# A nanobody against Cas2

The target is the bacterial CRISPR-associated endoribonuclease Cas2.

Target sequence: MLVWVMYDICEPKRLSRMAKICLRAGVYRIQKSVYVGELNRNQLDQLRLELEATMDRSCDSVFLFPMERLSFDKGNVLGVAFDKAMVSDRVRELIL

Starting nanobody, numbered sequentially along the chain: QVQLQESGGGLVQAGGSLRLSCAAAGRTFSIVFMGWFRQAPGKEREFVGTMSGRSGRTYYADSVKGRFIISRDNAKNTVYLQMNSLKPEDTAVYYCAAAAAGPGGVTTEPYWGQGTQVTVSS

Folding the sequences together gives this model.
């Protein structure tokens, strides 16, 4: 399923930890604090739990949206759109 | 529970401007992000921009950065998308989305508006 991650983290060291968590989970950064990637349910649950354990609920905001049911459009446009959107910088990051 | 209503879509010539509105109703105090997605015919829904409810910080897709501006009116529970220097490739249905804080702190399901059509002619 396609997963969107967005966050607003109020502390710089925790912001760096959030980025590391997202990258290890296999989602791709499309800009600062915004990630997209294809995850199964176990990977999504693991990512959610790691983000919950790391965030400070008093000042952080974290959004994790599974989009699979909204991506019923004809053809595999969703996967192709990721490849097109990641042609430059994100392809290099995917090799990590 | 949050309900979203978009307005302000329409037909505009290339180079023109348009302002979309998204009014939120219901449990609006729990919203942590509000923003905009769009879907052109035959394409997937793509991120346009969002605003954090807590900090007011904005995030934009590269394709619209510098041309689109998200703002809000907290008294009206309304988020705006000011679209400037519009191009034919901006033609799409624009969806308002809102994310409310969940019990664990992470928000996992957004609320969607019905969408509003924006058509940019050459």

Every structure and outcome here was computed, and none rests on a binding measurement.

## The CDR loops and the target's strands

Step 1 tried V32->I/A101->S/P103->R/P110->L, which gave a poorer predicted binder than the starting design. In CDR3, P103 had made a backbone hydrogen bond to the target's R57, and P110 had rested on the target's F65. The variant could not be placed reliably on Cas2, so its contacts were unknown.

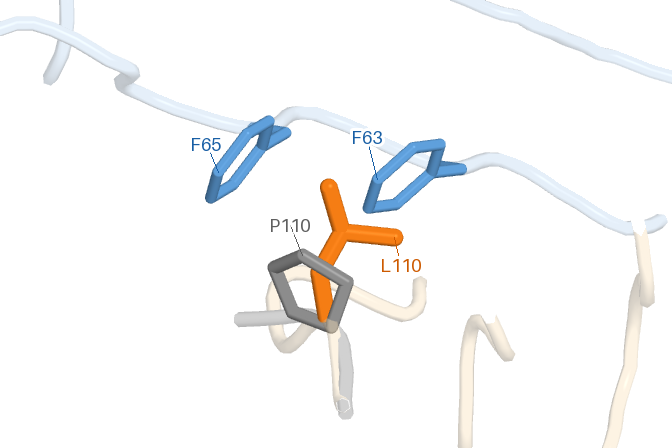
P110->L is overlaid on the earlier pose near target F63 and F65, with the old side chain gray, the new one orange and the target's residues blue. Only one of the repeated predictions is pictured each time, with dashes for its possible hydrogen bonds; the text counts only contacts that most of the models share.

In step 2, G102->Y/P103->G/G105->D/E109->D was expected to hurt. Of these CDR3 residues, only P103 had held a firm contact, while G105 had grazed target M55, R57 and V62. No trustworthy pose emerged. Moving glycines and removing a proline may have changed the shapes available to the loop.

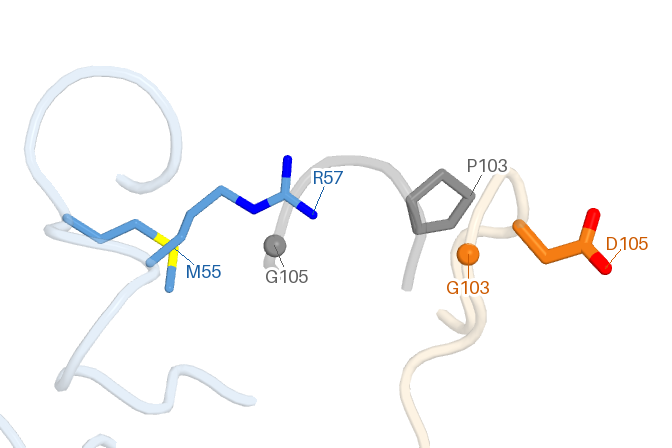
G105->D and P103->G are overlaid on the earlier pose beside target M55 and R57.

Step 3, F33->L/R57->K/G105->F/E109->L, also produced a poorer predicted binder. The ring of F33 in CDR1 had covered target M6, Y7, S61, V62 and F63, and the binder's R57 in CDR2 had formed a salt bridge with target D8. Leucine offers a smaller, less flat surface, but with the pose uncertain, that cause was only a possibility.

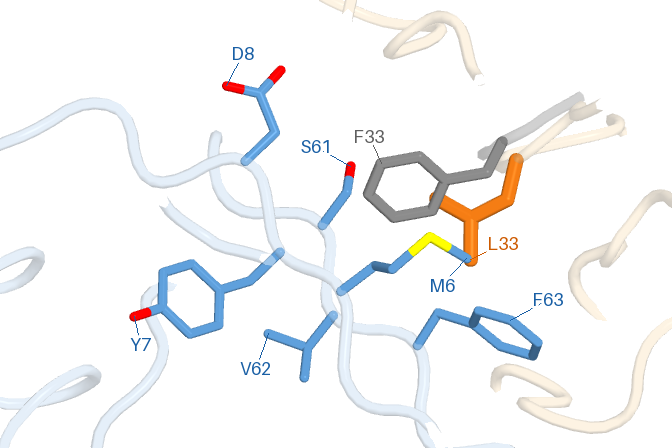
F33->L is overlaid on the earlier pose among target M6, Y7, S61, V62 and F63.

The edits of step 4, V32->I/R54->Y/T108->Q/P110->T, were expected to hurt. R54 in CDR2 had hydrogen-bonded to the backbone of target S58 and lain against C59, and P110 had met the target's F65. V32 and T108 had barely reached Cas2. The model found no dependable placement to show what replaced these contacts.

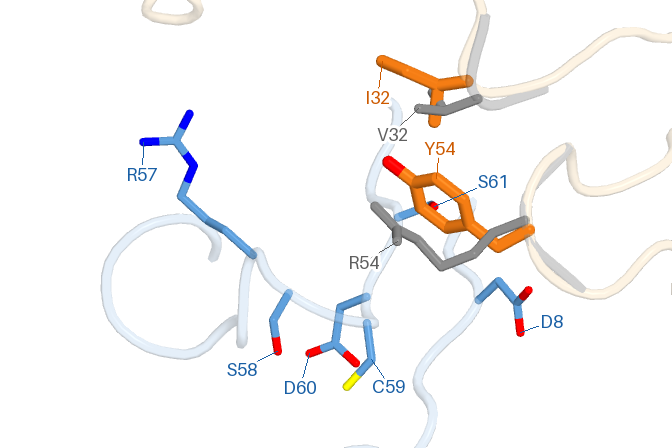
R54->Y and V32->I are overlaid on the earlier pose near target D8 and R57 through S61.

Step 5 combined Y59->R/P103->L/T107->S and yielded a poorer predicted binder. Y59 in CDR2 had bonded to the backbone of target Y7 and leaned on S33 and V34. T107 in CDR3 had paired its backbone with target V62 and L64, much as neighboring strands do. The pose was again unresolved, so no single edit could be blamed.

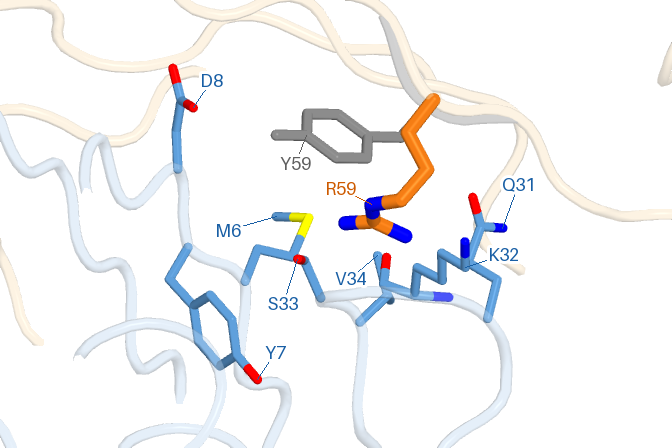
Y59->R is overlaid on the earlier pose near target Y7, D8, K32, S33 and V34.

With V32->I/S52->A/A100->L/T107->S, step 6 gave a better predicted binder, which became the current lead. The larger I32 settled against target S61, which valine had only brushed. S107 kept the strand pairing, which uses main-chain atoms, and L100 made no lasting contact.

In CDR2, A52 still touched target D8 but lacked serine's hydroxyl for a hydrogen bond. The binder's Y59 now bonded to D8 instead of the Y7 backbone and left target V34, while R54 lost its bond to target S58. Added packing and a replacement partner for D8 may have outweighed the losses.

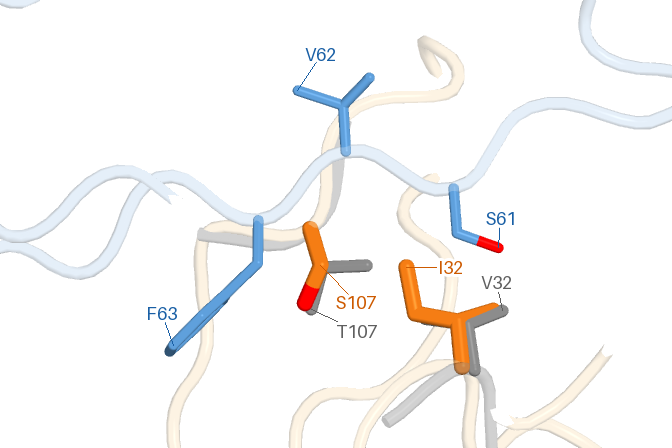
T107->S and V32->I are shown with target S61, V62 and F63.

In step 7, G53->M/P103->L made a far better predicted binder and took over as the current lead. The contacts did not explain so large a gain. Position 53 in CDR2 had no stable contact before or after, and L103 only skimmed target R57, where proline had made a backbone bond. Elsewhere, the binder's Y59 gained packing on target K32. Replacing a glycine and a proline may have altered the loop shapes favorably.

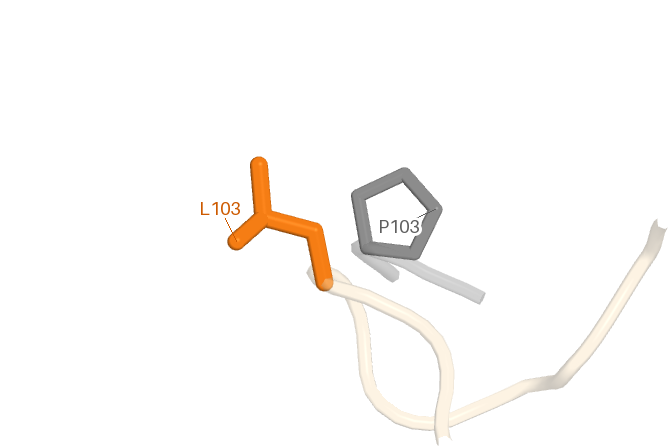
P103->L is shown, with no target residue near enough to be drawn.

## CDR2 and the surface around D8 and K32

Step 8, R57->K/Y59->S/V106->I, was expected to hurt relative to that lead. The binder's K57 preserved the salt bridge to target D8. S59 bonded to the backbone of target K32 but gave up tyrosine's bond to D8 and all its packing. In CDR3, I106 reached target M55 while losing L64. Despite new framework contacts, the small serine may have left too much surface uncovered.

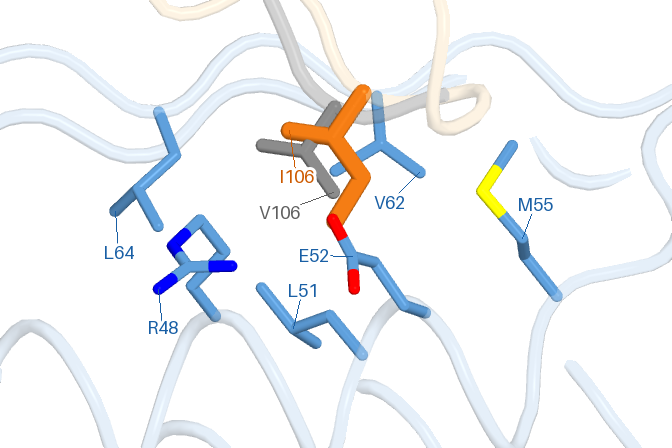
V106->I is shown with target R48, L51, E52, M55, V62 and L64.

Step 9 introduced M34->V/Y59->R/G102->S, and this better predicted binder became the current lead. Neither position 34 nor 102 held a steady contact, before or after. R59 gave up tyrosine's bond to target D8, bonded to the backbone of K32 and packed along K32 and V34. In the framework, F37 gained contact with target F65, and Y60 a backbone bond to target Q31.

Arginine's long chain and hydrogen-bonding tip may have compensated for the nearby positive charge of K32. Y59->R had also been part of step 5, as had P103->L, so a poorer combination need not rule out its individual edits.

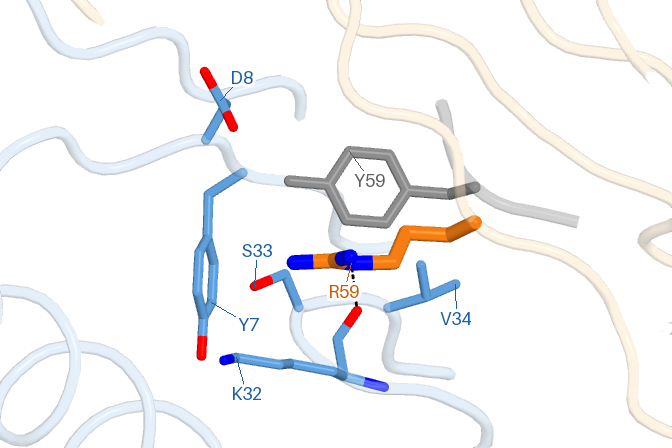
Y59->R is shown with target Y7, D8, K32, S33 and V34.

For step 10, S55->V/R57->S/R59->F was expected to hurt greatly. The binder's S55 and R57 had both engaged target D8, and R59 had bonded to the K32 backbone. No reliable pose was found. Valine and phenylalanine side chains cannot hydrogen-bond, and serine is short and uncharged, so a loss of polar anchoring was plausible.

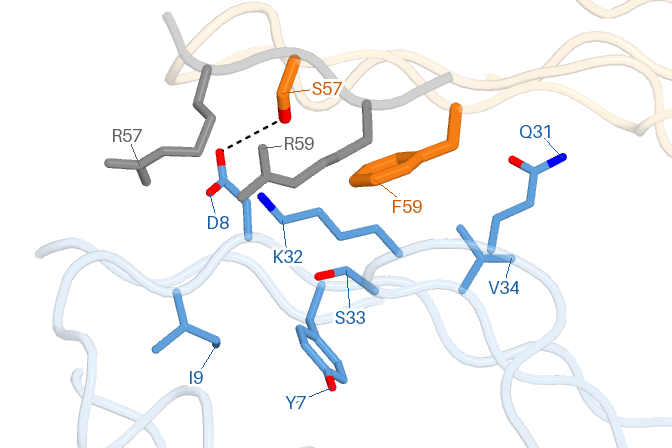
R59->F and R57->S are overlaid on the earlier pose near target D8, Q31, K32 and V34.

Step 11 applied R59->Y/A99->G/S107->V/P110->V and gave a much poorer predicted binder. The restored tyrosine bonded to target D8 again but left K32 and V34. In CDR3, G99 lacked the methyl group that had rested on target F63, whereas V107 kept the strand pairing and V110 still met F63 and F65. I32 lost target S61. These modest changes did not clearly account for the size of the drop.

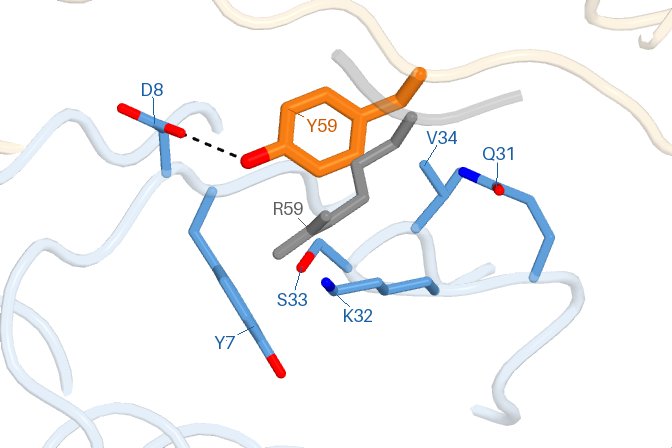
R59->Y is shown with target Y7, D8, Q31, K32, S33 and V34.

A far poorer predicted binder came from step 12, A52->L/S55->N/R57->H/L103->F. N55 made no stable contact and H57 scarcely reached target D8, so both the hydrogen bond and the salt bridge were gone. The bulkier L52 touched D8 and F63, and F103 retained the backbone bond to target R57. The pose shifted, with the binder's F33 leaving target Y7 and S61. The new packing apparently could not replace the polar grip.

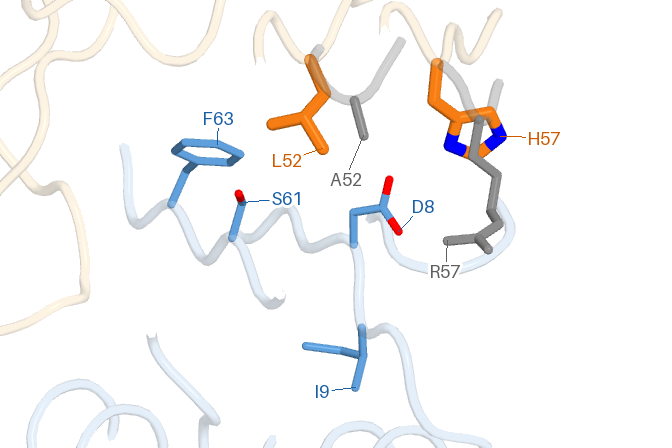
A52->L and R57->H are shown with target D8, I9, S61 and F63.

In step 13, S55->R/R57->N/G104->R/G105->Y was expected to hurt substantially. Target D8 stayed engaged, through a salt bridge from R55 and a hydrogen bond from N57. In CDR3, Y105 met target R48, but R104 lost the backbone bond that glycine had made to target R57. The pose moved, and S107 lost its bond to target V62 and its packing on F63. Two large side chains in place of glycines may have distorted the loop.

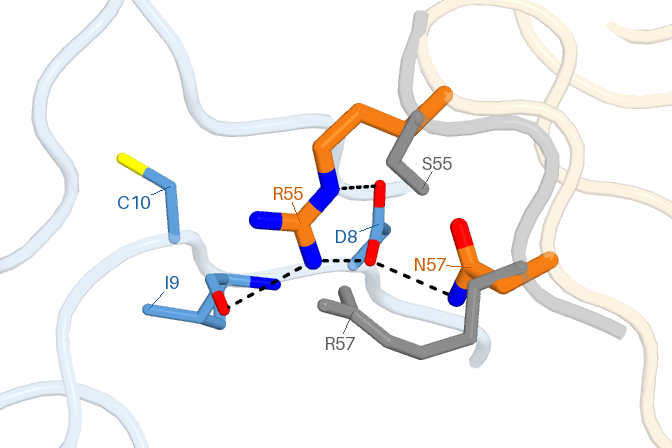
S55->R and R57->N are shown with target D8, I9 and C10.

## CDR3 and the groove beside the R48 helix

Step 14, R57->F/V106->F, resulted in a much poorer predicted binder without a credible pose. V106 had nestled between the target's helix (R48, L51, E52) and strand (V62, L64). A ring might have crowded that space, but the binder also lost the charge that had paired with target D8, and the two effects could not be separated.

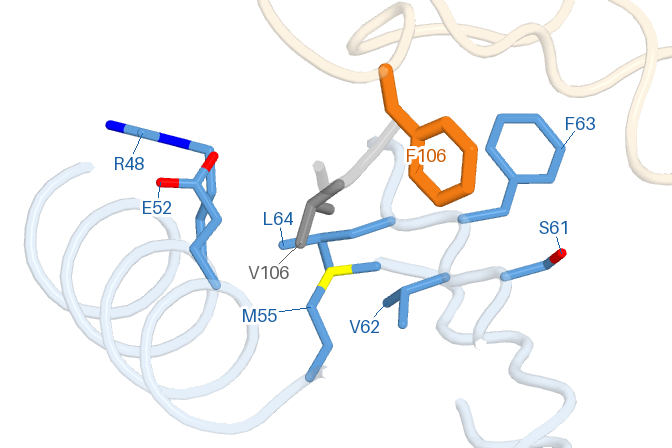
V106->F is overlaid on the earlier pose among target R48, E52, M55, V62 and L64.

The combination in step 15, I32->Q/R54->K/R57->Y/V106->Y, was likewise expected to hurt greatly. I32 had packed on target S61, and R54 had bonded to the backbone of target D60. The placement was uncertain, but the edits repeated the previous pattern of an uncharged residue at 57 and an aromatic one at 106.

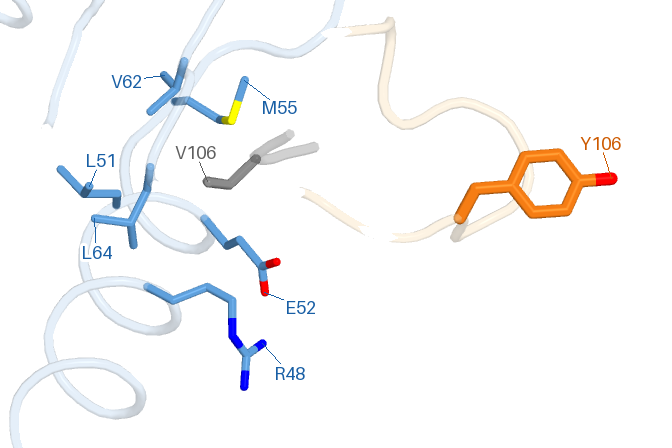
V106->Y is overlaid on the earlier pose among target R48, L51, E52, V62 and L64.

Step 16 tested R54->L/G104->D/V106->L/S107->Y, a far poorer predicted binder that could not be positioned with confidence. The binder's R57 was untouched, but all three CDR3 edits enlarged residues that had lain against the target, possibly straining the fit. Leucine at 54 also had no polar group for target D60.

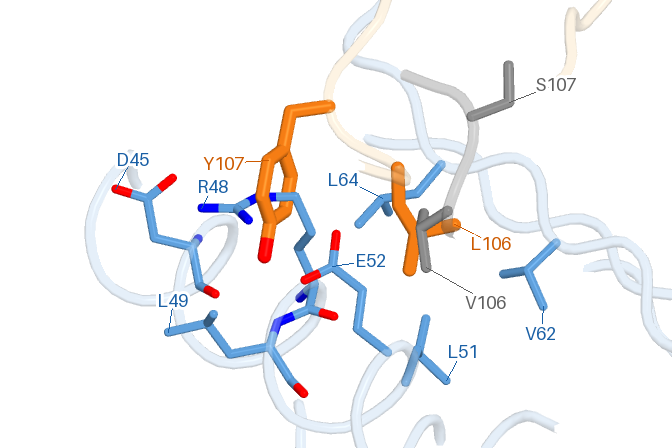
V106->L and S107->Y are overlaid on the earlier pose near target R48, L51, E52, V62 and L64.

## The contacts at K32 and F63

In step 17, R59->A/A98->P was expected to hurt a great deal. A59 only grazed target Q31 and V34, losing arginine's bond and packing at K32. In CDR3, P98 lost alanine's faint contact with target F63, while V106 left target L51 and P110 left F63. Removing the like-charge pairing did not rescue the variant, although proline's backbone constraint may have shared responsibility for the drop.

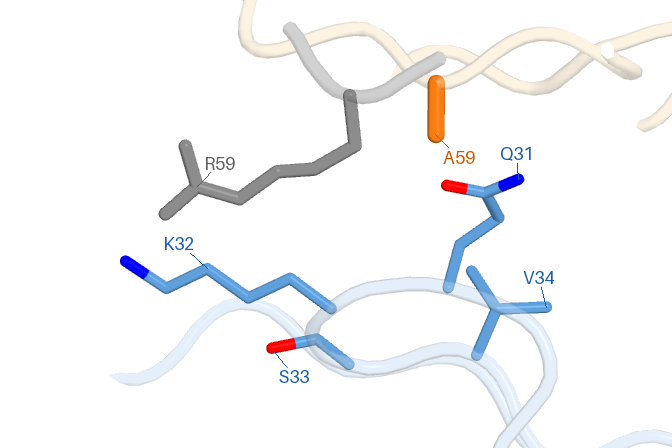
R59->A is shown with target Q31, K32, S33 and V34.

## The whole interface

The best design came from step 9 and carried the edits of steps 6, 7 and 9. It was a far better predicted binder than the start, with a confidently modelled interface.

Final sequence: QVQLQESGGGLVQAGGSLRLSCAAAGRTFSIIFVGWFRQAPGKEREFVGTMAMRSGRTRYADSVKGRFIISRDNAKNTVYLQMNSLKPEDTAVYYCAAALASLGGVSTEPYWGQGTQVTVSS

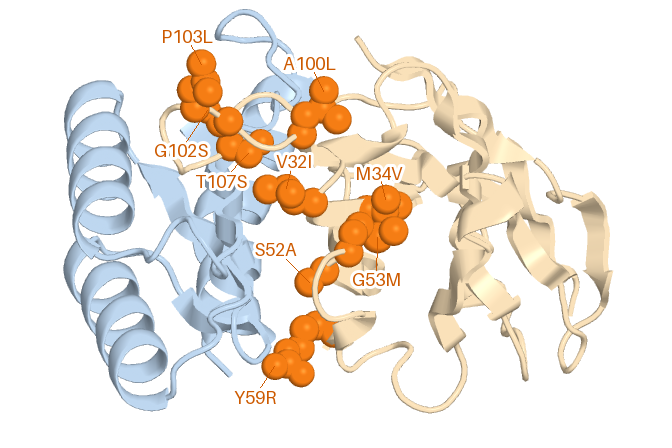
The final complex is shown with the target pale blue, the binder pale orange and the side chains that differ from the start as orange spheres.

The predictions favored a nonpolar center, with the binder's aromatic F33, F37 and F47 covering target W4, M6, F63 and F65, supported by I32, A99 and P110. At the polar edge, they favored small A52, hydrogen-bonding S55 and positively charged R57 around target D8, with long R59 lying along target K32. In CDR3, they favored flexible G104 and G105, compact V106 in the groove, and small S107 pairing its backbone with target V62 and L64. M53 and L103 arrived together with the largest predicted gain, for reasons the contacts left open.

The predictions argued against removing the charge at binder position 57, shrinking 59 to serine or alanine, or adding bulk from 104 to 107. Because every step combined edits, these preferences were inferred from patterns and were never isolated at a single position.